# Reading a minibinder's interface with a YgiT-type zinc finger protein

The starting design is a 90-residue helical minibinder directed at a bacterial YgiT-type zinc finger domain-containing protein.

Target sequence: MKCVICKTGQTHPGTTTVTLQRANTVVVIRDVPAEICENCGEHYLSEPTAKRVYADADETARRHVEVEIQRYAA

Starting design: SDKDFIKENFALMMNIPRLFEKTGNADEALEELEEEAEELSDELKEIVKSFISEIKEGLELFKNGDSEKAETKLQDAILKFMSEARAVLS

Computed backbone of the complex, before any changes:
Amino acid sequence: MKCVICKTGQTHPGTTTVTLQRANTVVVIRDVPAEICENCGEHYLSEPTAKRVYADADETARRHVEVEIQRYAA
Amino acid sequence: SDKDFIKENFALMMNIPRLFEKTGNADEALEELEEEAEELSDELKEIVKSFISEIKEGLELFKNGDSEKAETKLQDAILKFMSEARAVLS
Repeated sequence: MKCVICKTGQTHPGTTTVTLQRANTVVVIRDVPAEICENCGEHYLSEPTAKRVYADADETARRHVEVEIQRYAA
Repeated sequence: SDKDFIKENFALMMNIPRLFEKTGNADEALEELEEEAEELSDELKEIVKSFISEIKEGLELFKNGDSEKAETKLQDAILKFMSEARAVLS
């Protein structure tokens, strides 16, 4: 798709590391499937992927974990 | 349709904070979302209008130098939107 940030590059399938901060909790999720902009490097998650990523981050924050690093499970 | 709106605008809605961070301006994107949202069902329209209002508040916090409060506000808006939109479209 056309990148919505730089409005110049096309996105292509790849993987990315997503870092989310929720209050005192930082969640790092590795190997997340994403569309990556060839020009600026911004990543874009599909709706199913984003739902899972945000759900995992929310669950981690509810357990009062300060930092968690995990790998995306398809 | 409601599903088409989400499909076409999801990337933008999830990334307005990064758009502002990279370009310094999200006003045009938010105005377009507001205009497109007028065609949605009343239920999704209210969800999207609430999202836009909360994003604007979070961006104002960034503009005022309250970056930590802004980050929390913006993330909460995104999480709330995803939860509410999922309920409507399921």

All structures and binding changes described here come from computation, not experiment.

The binder lays helices 1 and 4 against the target. Helix 1 covers the target's M1 and I5 and much of the stretch from E42 to A50. Helix 4 meets the target's Q21, R22, A50 and K51, and both helices reach its Y54. Each variant is compared with the parent sequence, the best design up to that point.

## Helix 1 and the target's E42–A50 stretch

Q: The binder's I6 has no lasting contact with the target. What does the replacement I6N do?

A: Predicted binding is essentially unchanged, and the parent sequence stays. N6 also makes no lasting contact, which probably explains the tolerance, although some contacts shift along helix 1.

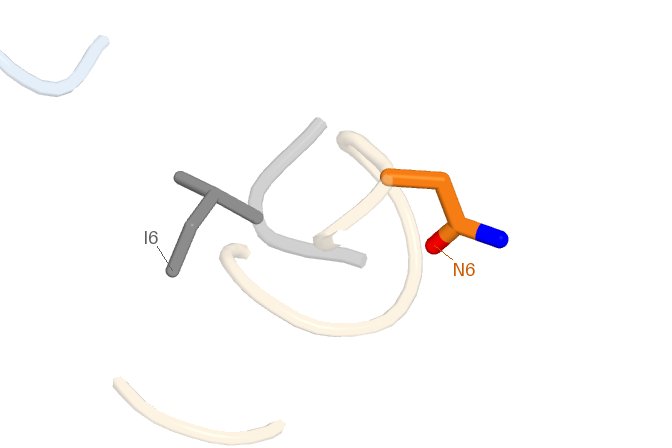
I6N, with the old binder laid onto the new pose, the old side chain gray and the new one orange; target residues, blue in other close-ups, are too distant to be drawn. Only one of the repeated predictions is pictured each time, with dashes for its possible hydrogen bonds; some don't hold up in repeat predictions, and the text doesn't count them.

Q: The binder's F10 rests against the target's S46, E47 and A50. How does F10I fare?

A: It is predicted to weaken binding greatly, and the variant cannot be placed reliably on the target. Isoleucine is hydrophobic too, but its short, branched side chain probably cannot cover the same surface as the ring.

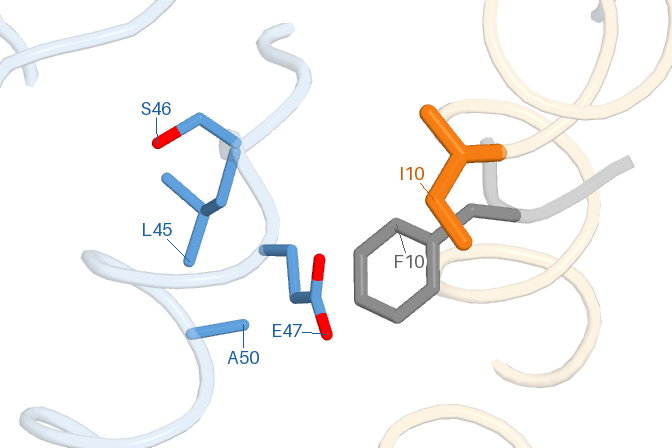
F10I, with the target's L45, S46, E47 and A50.

Q: The binder's R18 forms a salt bridge with the target's E42 and hydrogen bonds with its H43. What if R18H is combined with F10M, opposite the target's S46, E47 and A50?

A: The pair is predicted to weaken binding, and no dependable bound structure emerges. Losing either the phenyl ring or arginine's charge and reach could be responsible.

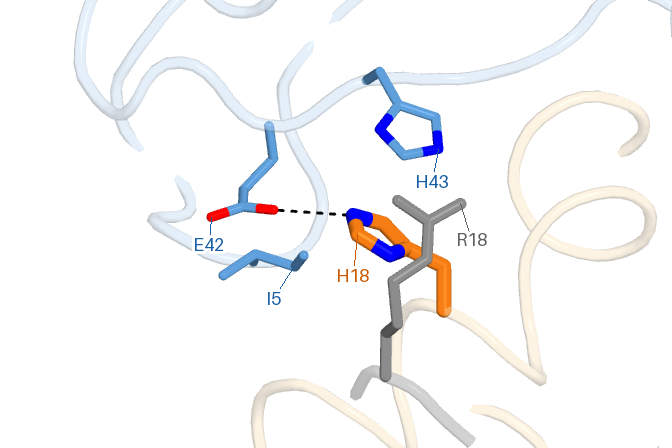
R18H, with the target's I5, E42 and H43.

## Opposite the target's helix and its E42 strand

Q: On helix 4, the binder's M82 lies against the target's A50, K51 and Y54. What follows from M82E?

A: Binding is predicted to weaken, and the binder's placement becomes uncertain. Glutamate could in principle pair with the target's K51, but burying a charge against this largely nonpolar patch probably costs more than it returns.

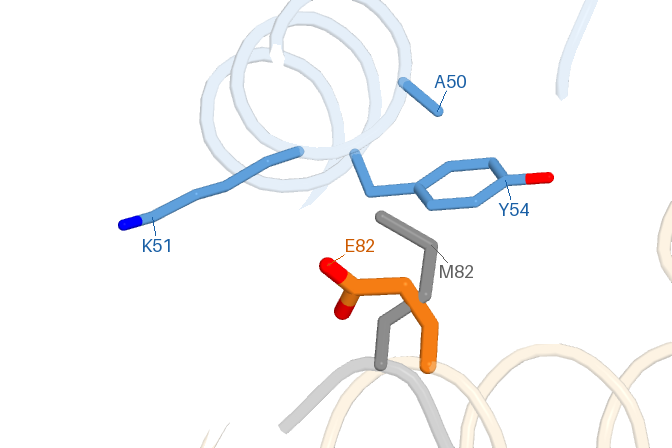
M82E, with the target's A50, K51 and Y54.

Q: What does R18M do at the binder position that bonds to the target's E42 and H43?

A: This replacement is predicted to weaken binding, leaving no trustworthy model of the complex. Methionine is long and flexible but uncharged, so the loss of arginine's polar bonds is the likely cause.

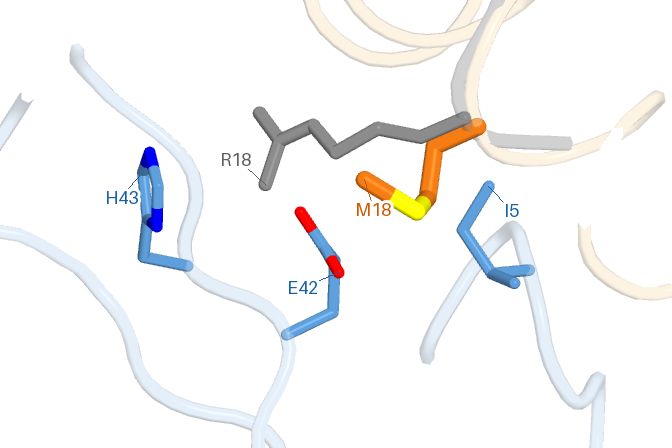
R18M, with the target's I5, E42 and H43.

Q: The binder's A85, late in helix 4, has no consistent target contact. What is the effect of A85L?

A: It is predicted to strengthen binding greatly, and this variant becomes the parent sequence. L85 only grazes the target's E47, too little to explain the gain. Elsewhere, the binder's I6, F10 and A11 gain contacts with the target's E47, L45 and Y44, respectively. The binder's R18 loses its packing and backbone hydrogen bond with the target's H43, and K22 of the binder loses a salt bridge to the target's E42. The larger side chain may shift how the whole binder sits.

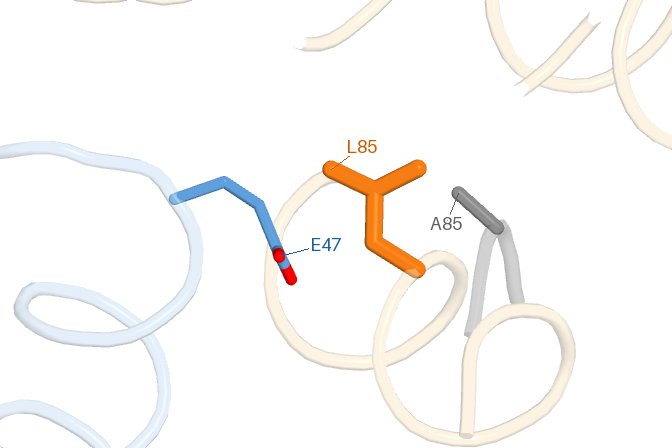
A85L, with the target's E47.

## Helix 1 opposite the target's I5, E42 and Y44

Q: With L85 in place, the binder's R18 touches the target's I5 and E42, keeping the salt bridge to E42. How does R18M fare now?

A: A large weakening of binding is predicted, with no reliable bound arrangement. Methionine does poorly in both backgrounds, suggesting that nonpolar contact cannot stand in for the charge pair.

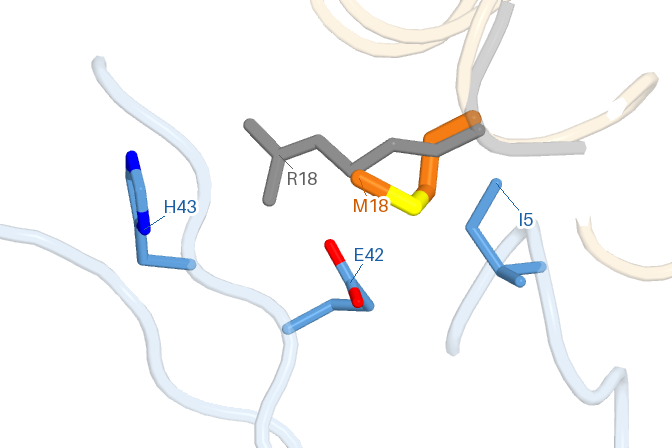
R18M, with the target's I5, E42 and H43.

Q: The binder's N15 sits against the target's Y44. What does N15D do?

A: It is predicted to weaken binding sharply, and the complex is too uncertain to assign contacts. Aspartate has nearly the shape of asparagine, so repulsion from the target's nearby E42 is a plausible cause.

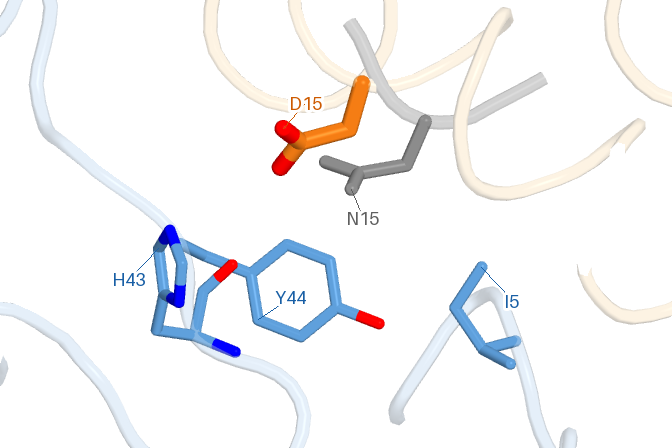
N15D, with the target's I5, H43 and Y44.

Q: What about N15Y, at the same binder position beside the target's Y44?

A: Binding is predicted to weaken greatly. Y15 still touches the target's Y44, but the binder's R86 loses contact with the target's A55, and the backbone hydrogen bond between binder L89 and target K51 disappears. A rigid ring here may tilt the far end of helix 4 away.

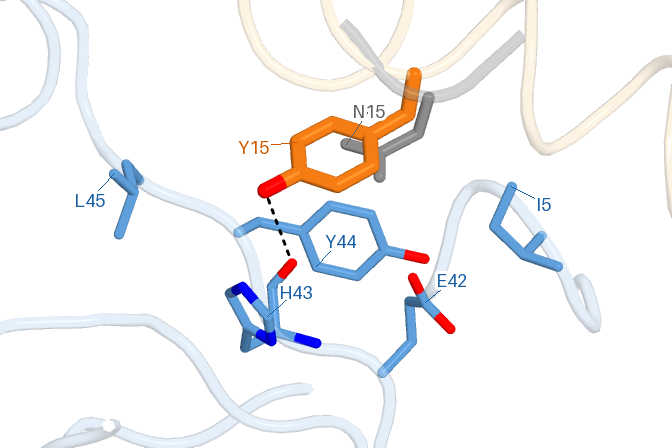
N15Y, with the target's I5, E42, H43, Y44 and L45.

Q: N15F also replaces the binder's asparagine beside the target's Y44, using a ring with no hydroxyl. How does it compare with the parent sequence?

A: It too is predicted to weaken binding greatly, and it yields no credible placement. This points to aromatic bulk as the difficulty, more than tyrosine's hydroxyl.

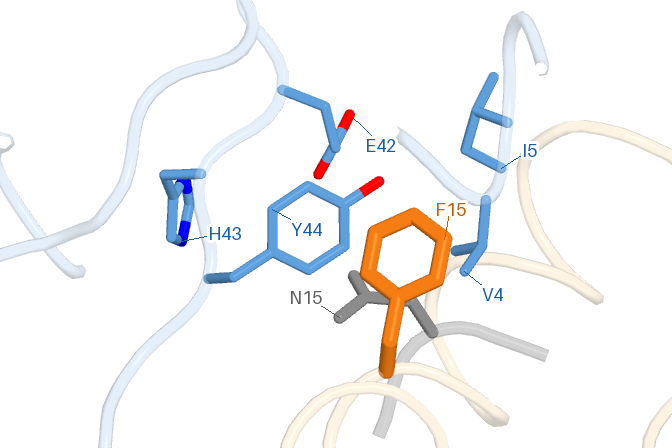
N15F, with the target's V4, I5, E42, H43 and Y44.

Q: The binder's R18 and L19 both touch the target's I5, and R18 pairs with the target's E42. What happens with R18Y and L19F together?

A: They are predicted to weaken binding severely, and the binding geometry is unresolved. Losing the salt bridge would fit the other results at position 18, though crowding by either ring could contribute.

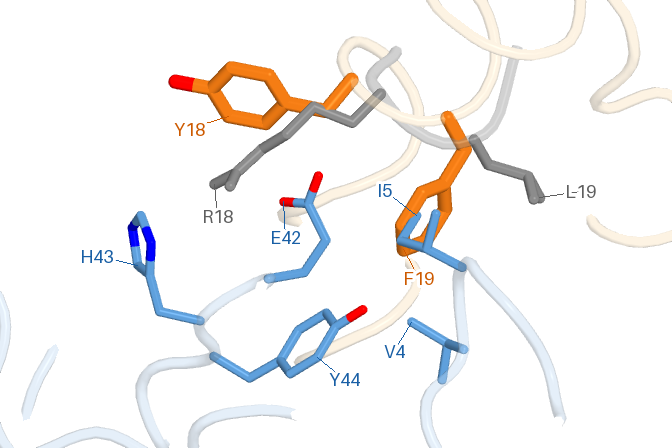
R18Y and L19F laid onto the earlier design's pose, with the target's V4, I5, E42, H43 and Y44.

## Around the target's Y54

Q: The binder's L79 contacts the target's R22 and Y54. What comes of L79F?

A: It is predicted to strengthen binding and joins L85 in the parent sequence. F79 keeps those contacts and also reaches the target's L20, A57 and D58, probably filling the space between strand and helix more fully. The binder's D76 regains a salt bridge with the target's R22, while the binder's F10 and L89 lose touch with the target's L45 and E47, respectively.

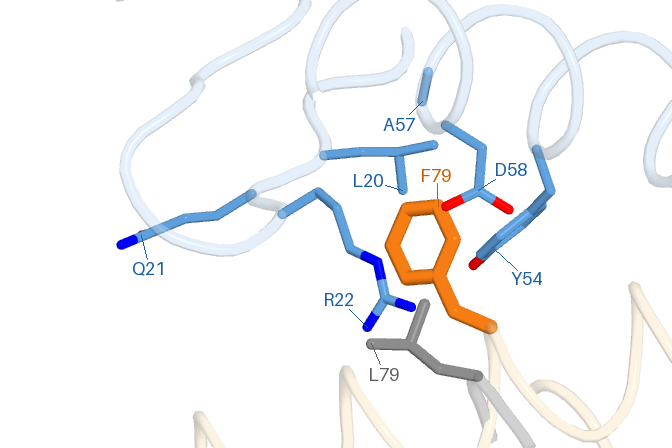
L79F, with the target's L20, Q21, R22, Y54, A57 and D58.

Q: The binder's R86 lies along the target's K51 and A55 and forms a salt bridge with its D58. What does R86K do?

A: Predicted binding holds about level, so R86 stays. K86 touches only the target's K51, which suggests that the lost salt bridge adds little.

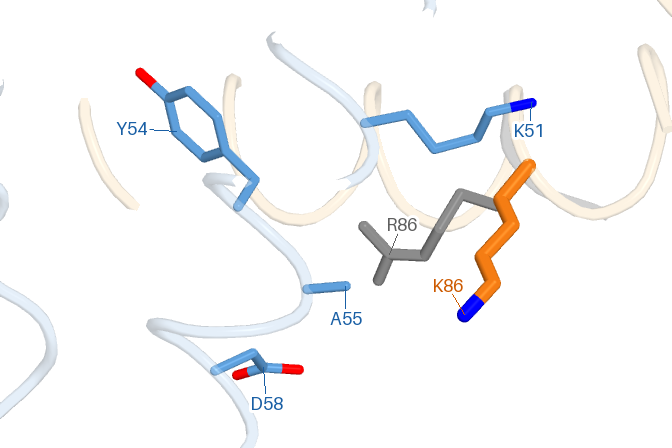
R86K, with the target's K51, Y54, A55 and D58.

Q: The binder's M14 touches the target's Y54, and its neighbor N15 touches the target's Y44. How do M14H and N15K fare together?

A: The pair is predicted to strengthen binding, and both enter the parent sequence. H14 nestles against the target's L45 and Y54 and hydrogen bonds to that tyrosine. K15 contacts the target's Y44 and E42, forming a salt bridge with E42 and a hydrogen bond to the backbone of the target's H43. Slender, positive lysine seems to fit where aspartate and the rings do not, but neither replacement can be credited alone.

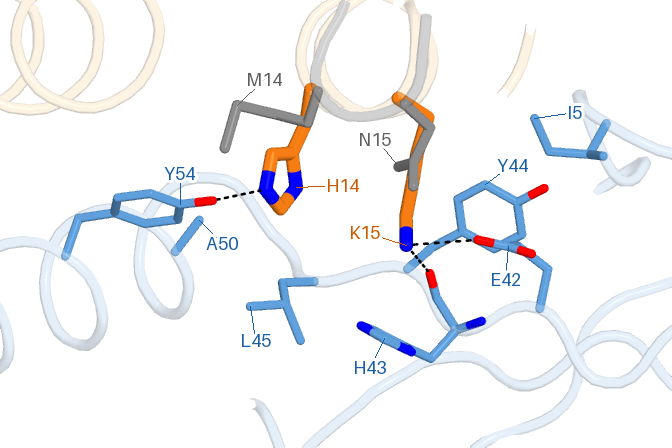
M14H and N15K, with the target's I5, E42, H43, Y44, L45, A50 and Y54.

## Along helix 4

Q: The binder's L74 makes no sustained contact with the target. What is the result of L74F?

A: Binding is predicted to weaken greatly. F74 also stays off the target, yet the binder's H14 loses its contacts with the target's L45 and Y54, including the hydrogen bond. The larger ring may disturb the binder's own packing and displace helix 1.

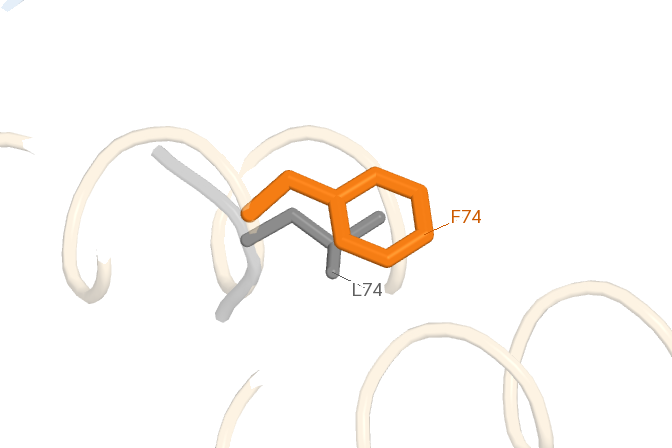
L74F, with no target residue near enough to be drawn.

Q: The binder's K80 has no regular partner on the target. What does the charge reversal K80D do?

A: It is predicted to leave binding much as it is, and K80 stays. D80 forms a salt bridge with the target's R22, and the binder's Q75 gains a hydrogen bond to the backbone of the target's Q21. These may add little because water competes for polar groups and the binder's D76 already pairs with that arginine.

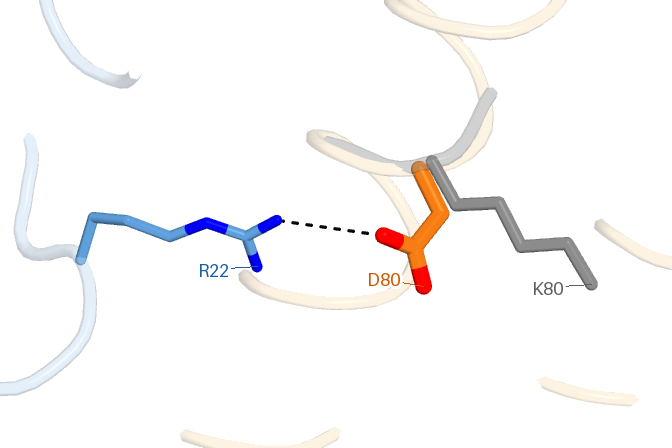
K80D, with the target's R22.

Q: The binder's L85 now leans on the target's K51. What happens when L85A restores the starting residue?

A: The reversal is predicted to weaken binding greatly. A85 has no lasting target contact, the binder's H14 loses its hold on the target's Y54, and the binder's R86 loses a hydrogen bond to the backbone of the target's K51. Leucine appears to support the fit well beyond its own contact.

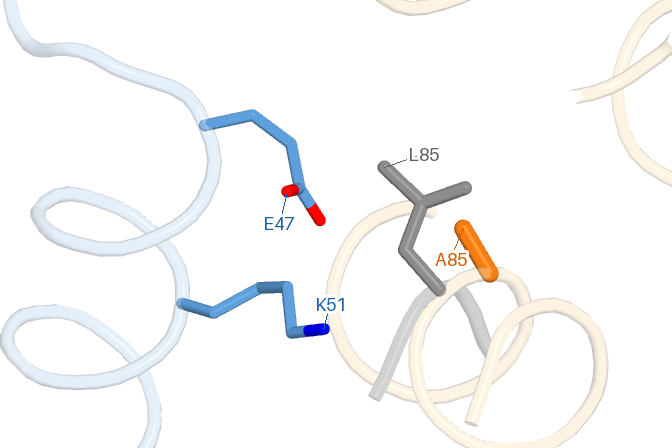
L85A, with the target's E47 and K51.

Q: The binder's F79 sits among the target's L20, R22, Y54, A57 and D58. How does F79W fare?

A: It is predicted to weaken binding, so F79 stays. W79 keeps those neighbors and adds a hydrogen bond to the backbone of the target's Q21. However, the binder's D76 loses its salt bridge to the target's R22, and the binder's H14 and L85 part from the target's L45 and K51, respectively. Tryptophan may be too large to fit without moving its surroundings.

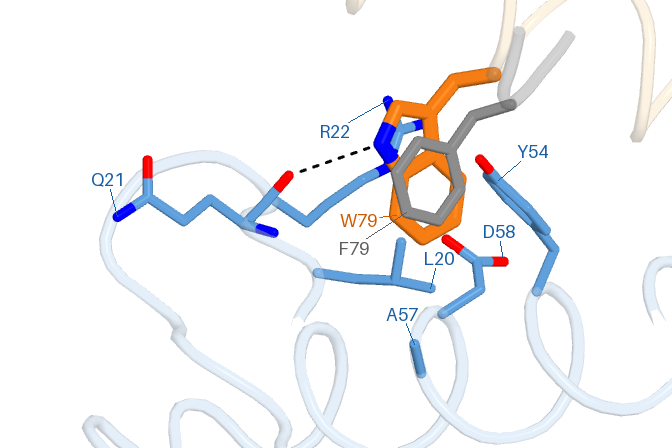
F79W, with the target's L20, Q21, R22, Y54, A57 and D58.

## The whole interface

The best design carries M14H, N15K, L79F and A85L. Together they are predicted to strengthen binding greatly over the starting design, and the interface is modelled with confidence.

Final design: SDKDFIKENFALMHKIPRLFEKTGNADEALEELEEEAEELSDELKEIVKSFISEIKEGLELFKNGDSEKAETKLQDAIFKFMSELRAVLS

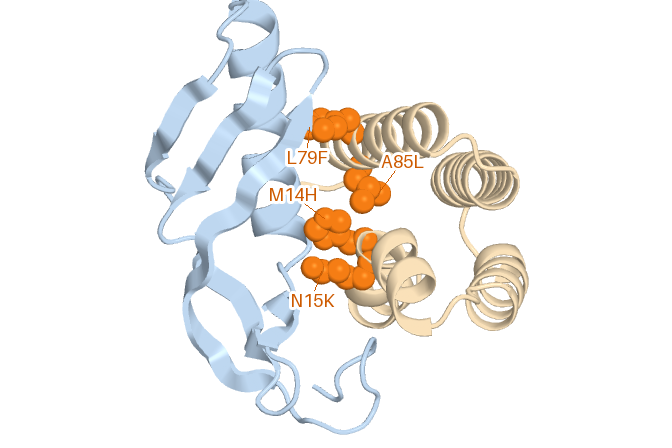
The final complex, with the target pale blue, the binder pale orange and the side chains that differ from the start as orange spheres.

On binder helix 1, the predictions favor phenylalanine at position 10, against the target's S46, E47 and A50, and arginine at 18, paired with the target's E42. They also favor histidine at 14 together with lysine at 15, which offer a hydrogen bond to the target's Y54 and another positive charge beside its E42.

On binder helix 4, they favor well-sized hydrophobic side chains: phenylalanine at 79 between the target's strand and helix, methionine at 82 against the target's A50 and Y54, and leucine at 85 beside the target's K51. Salt bridges from binder positions 80 and 86 appear optional.

The predictions argue against acidic residues at binder positions 15 and 82, tyrosine or phenylalanine at 15, isoleucine at 10, alanine at 85 and giving up arginine at 18. They also disfavor excess bulk, whether tryptophan at 79 within the interface or phenylalanine at 74 outside it.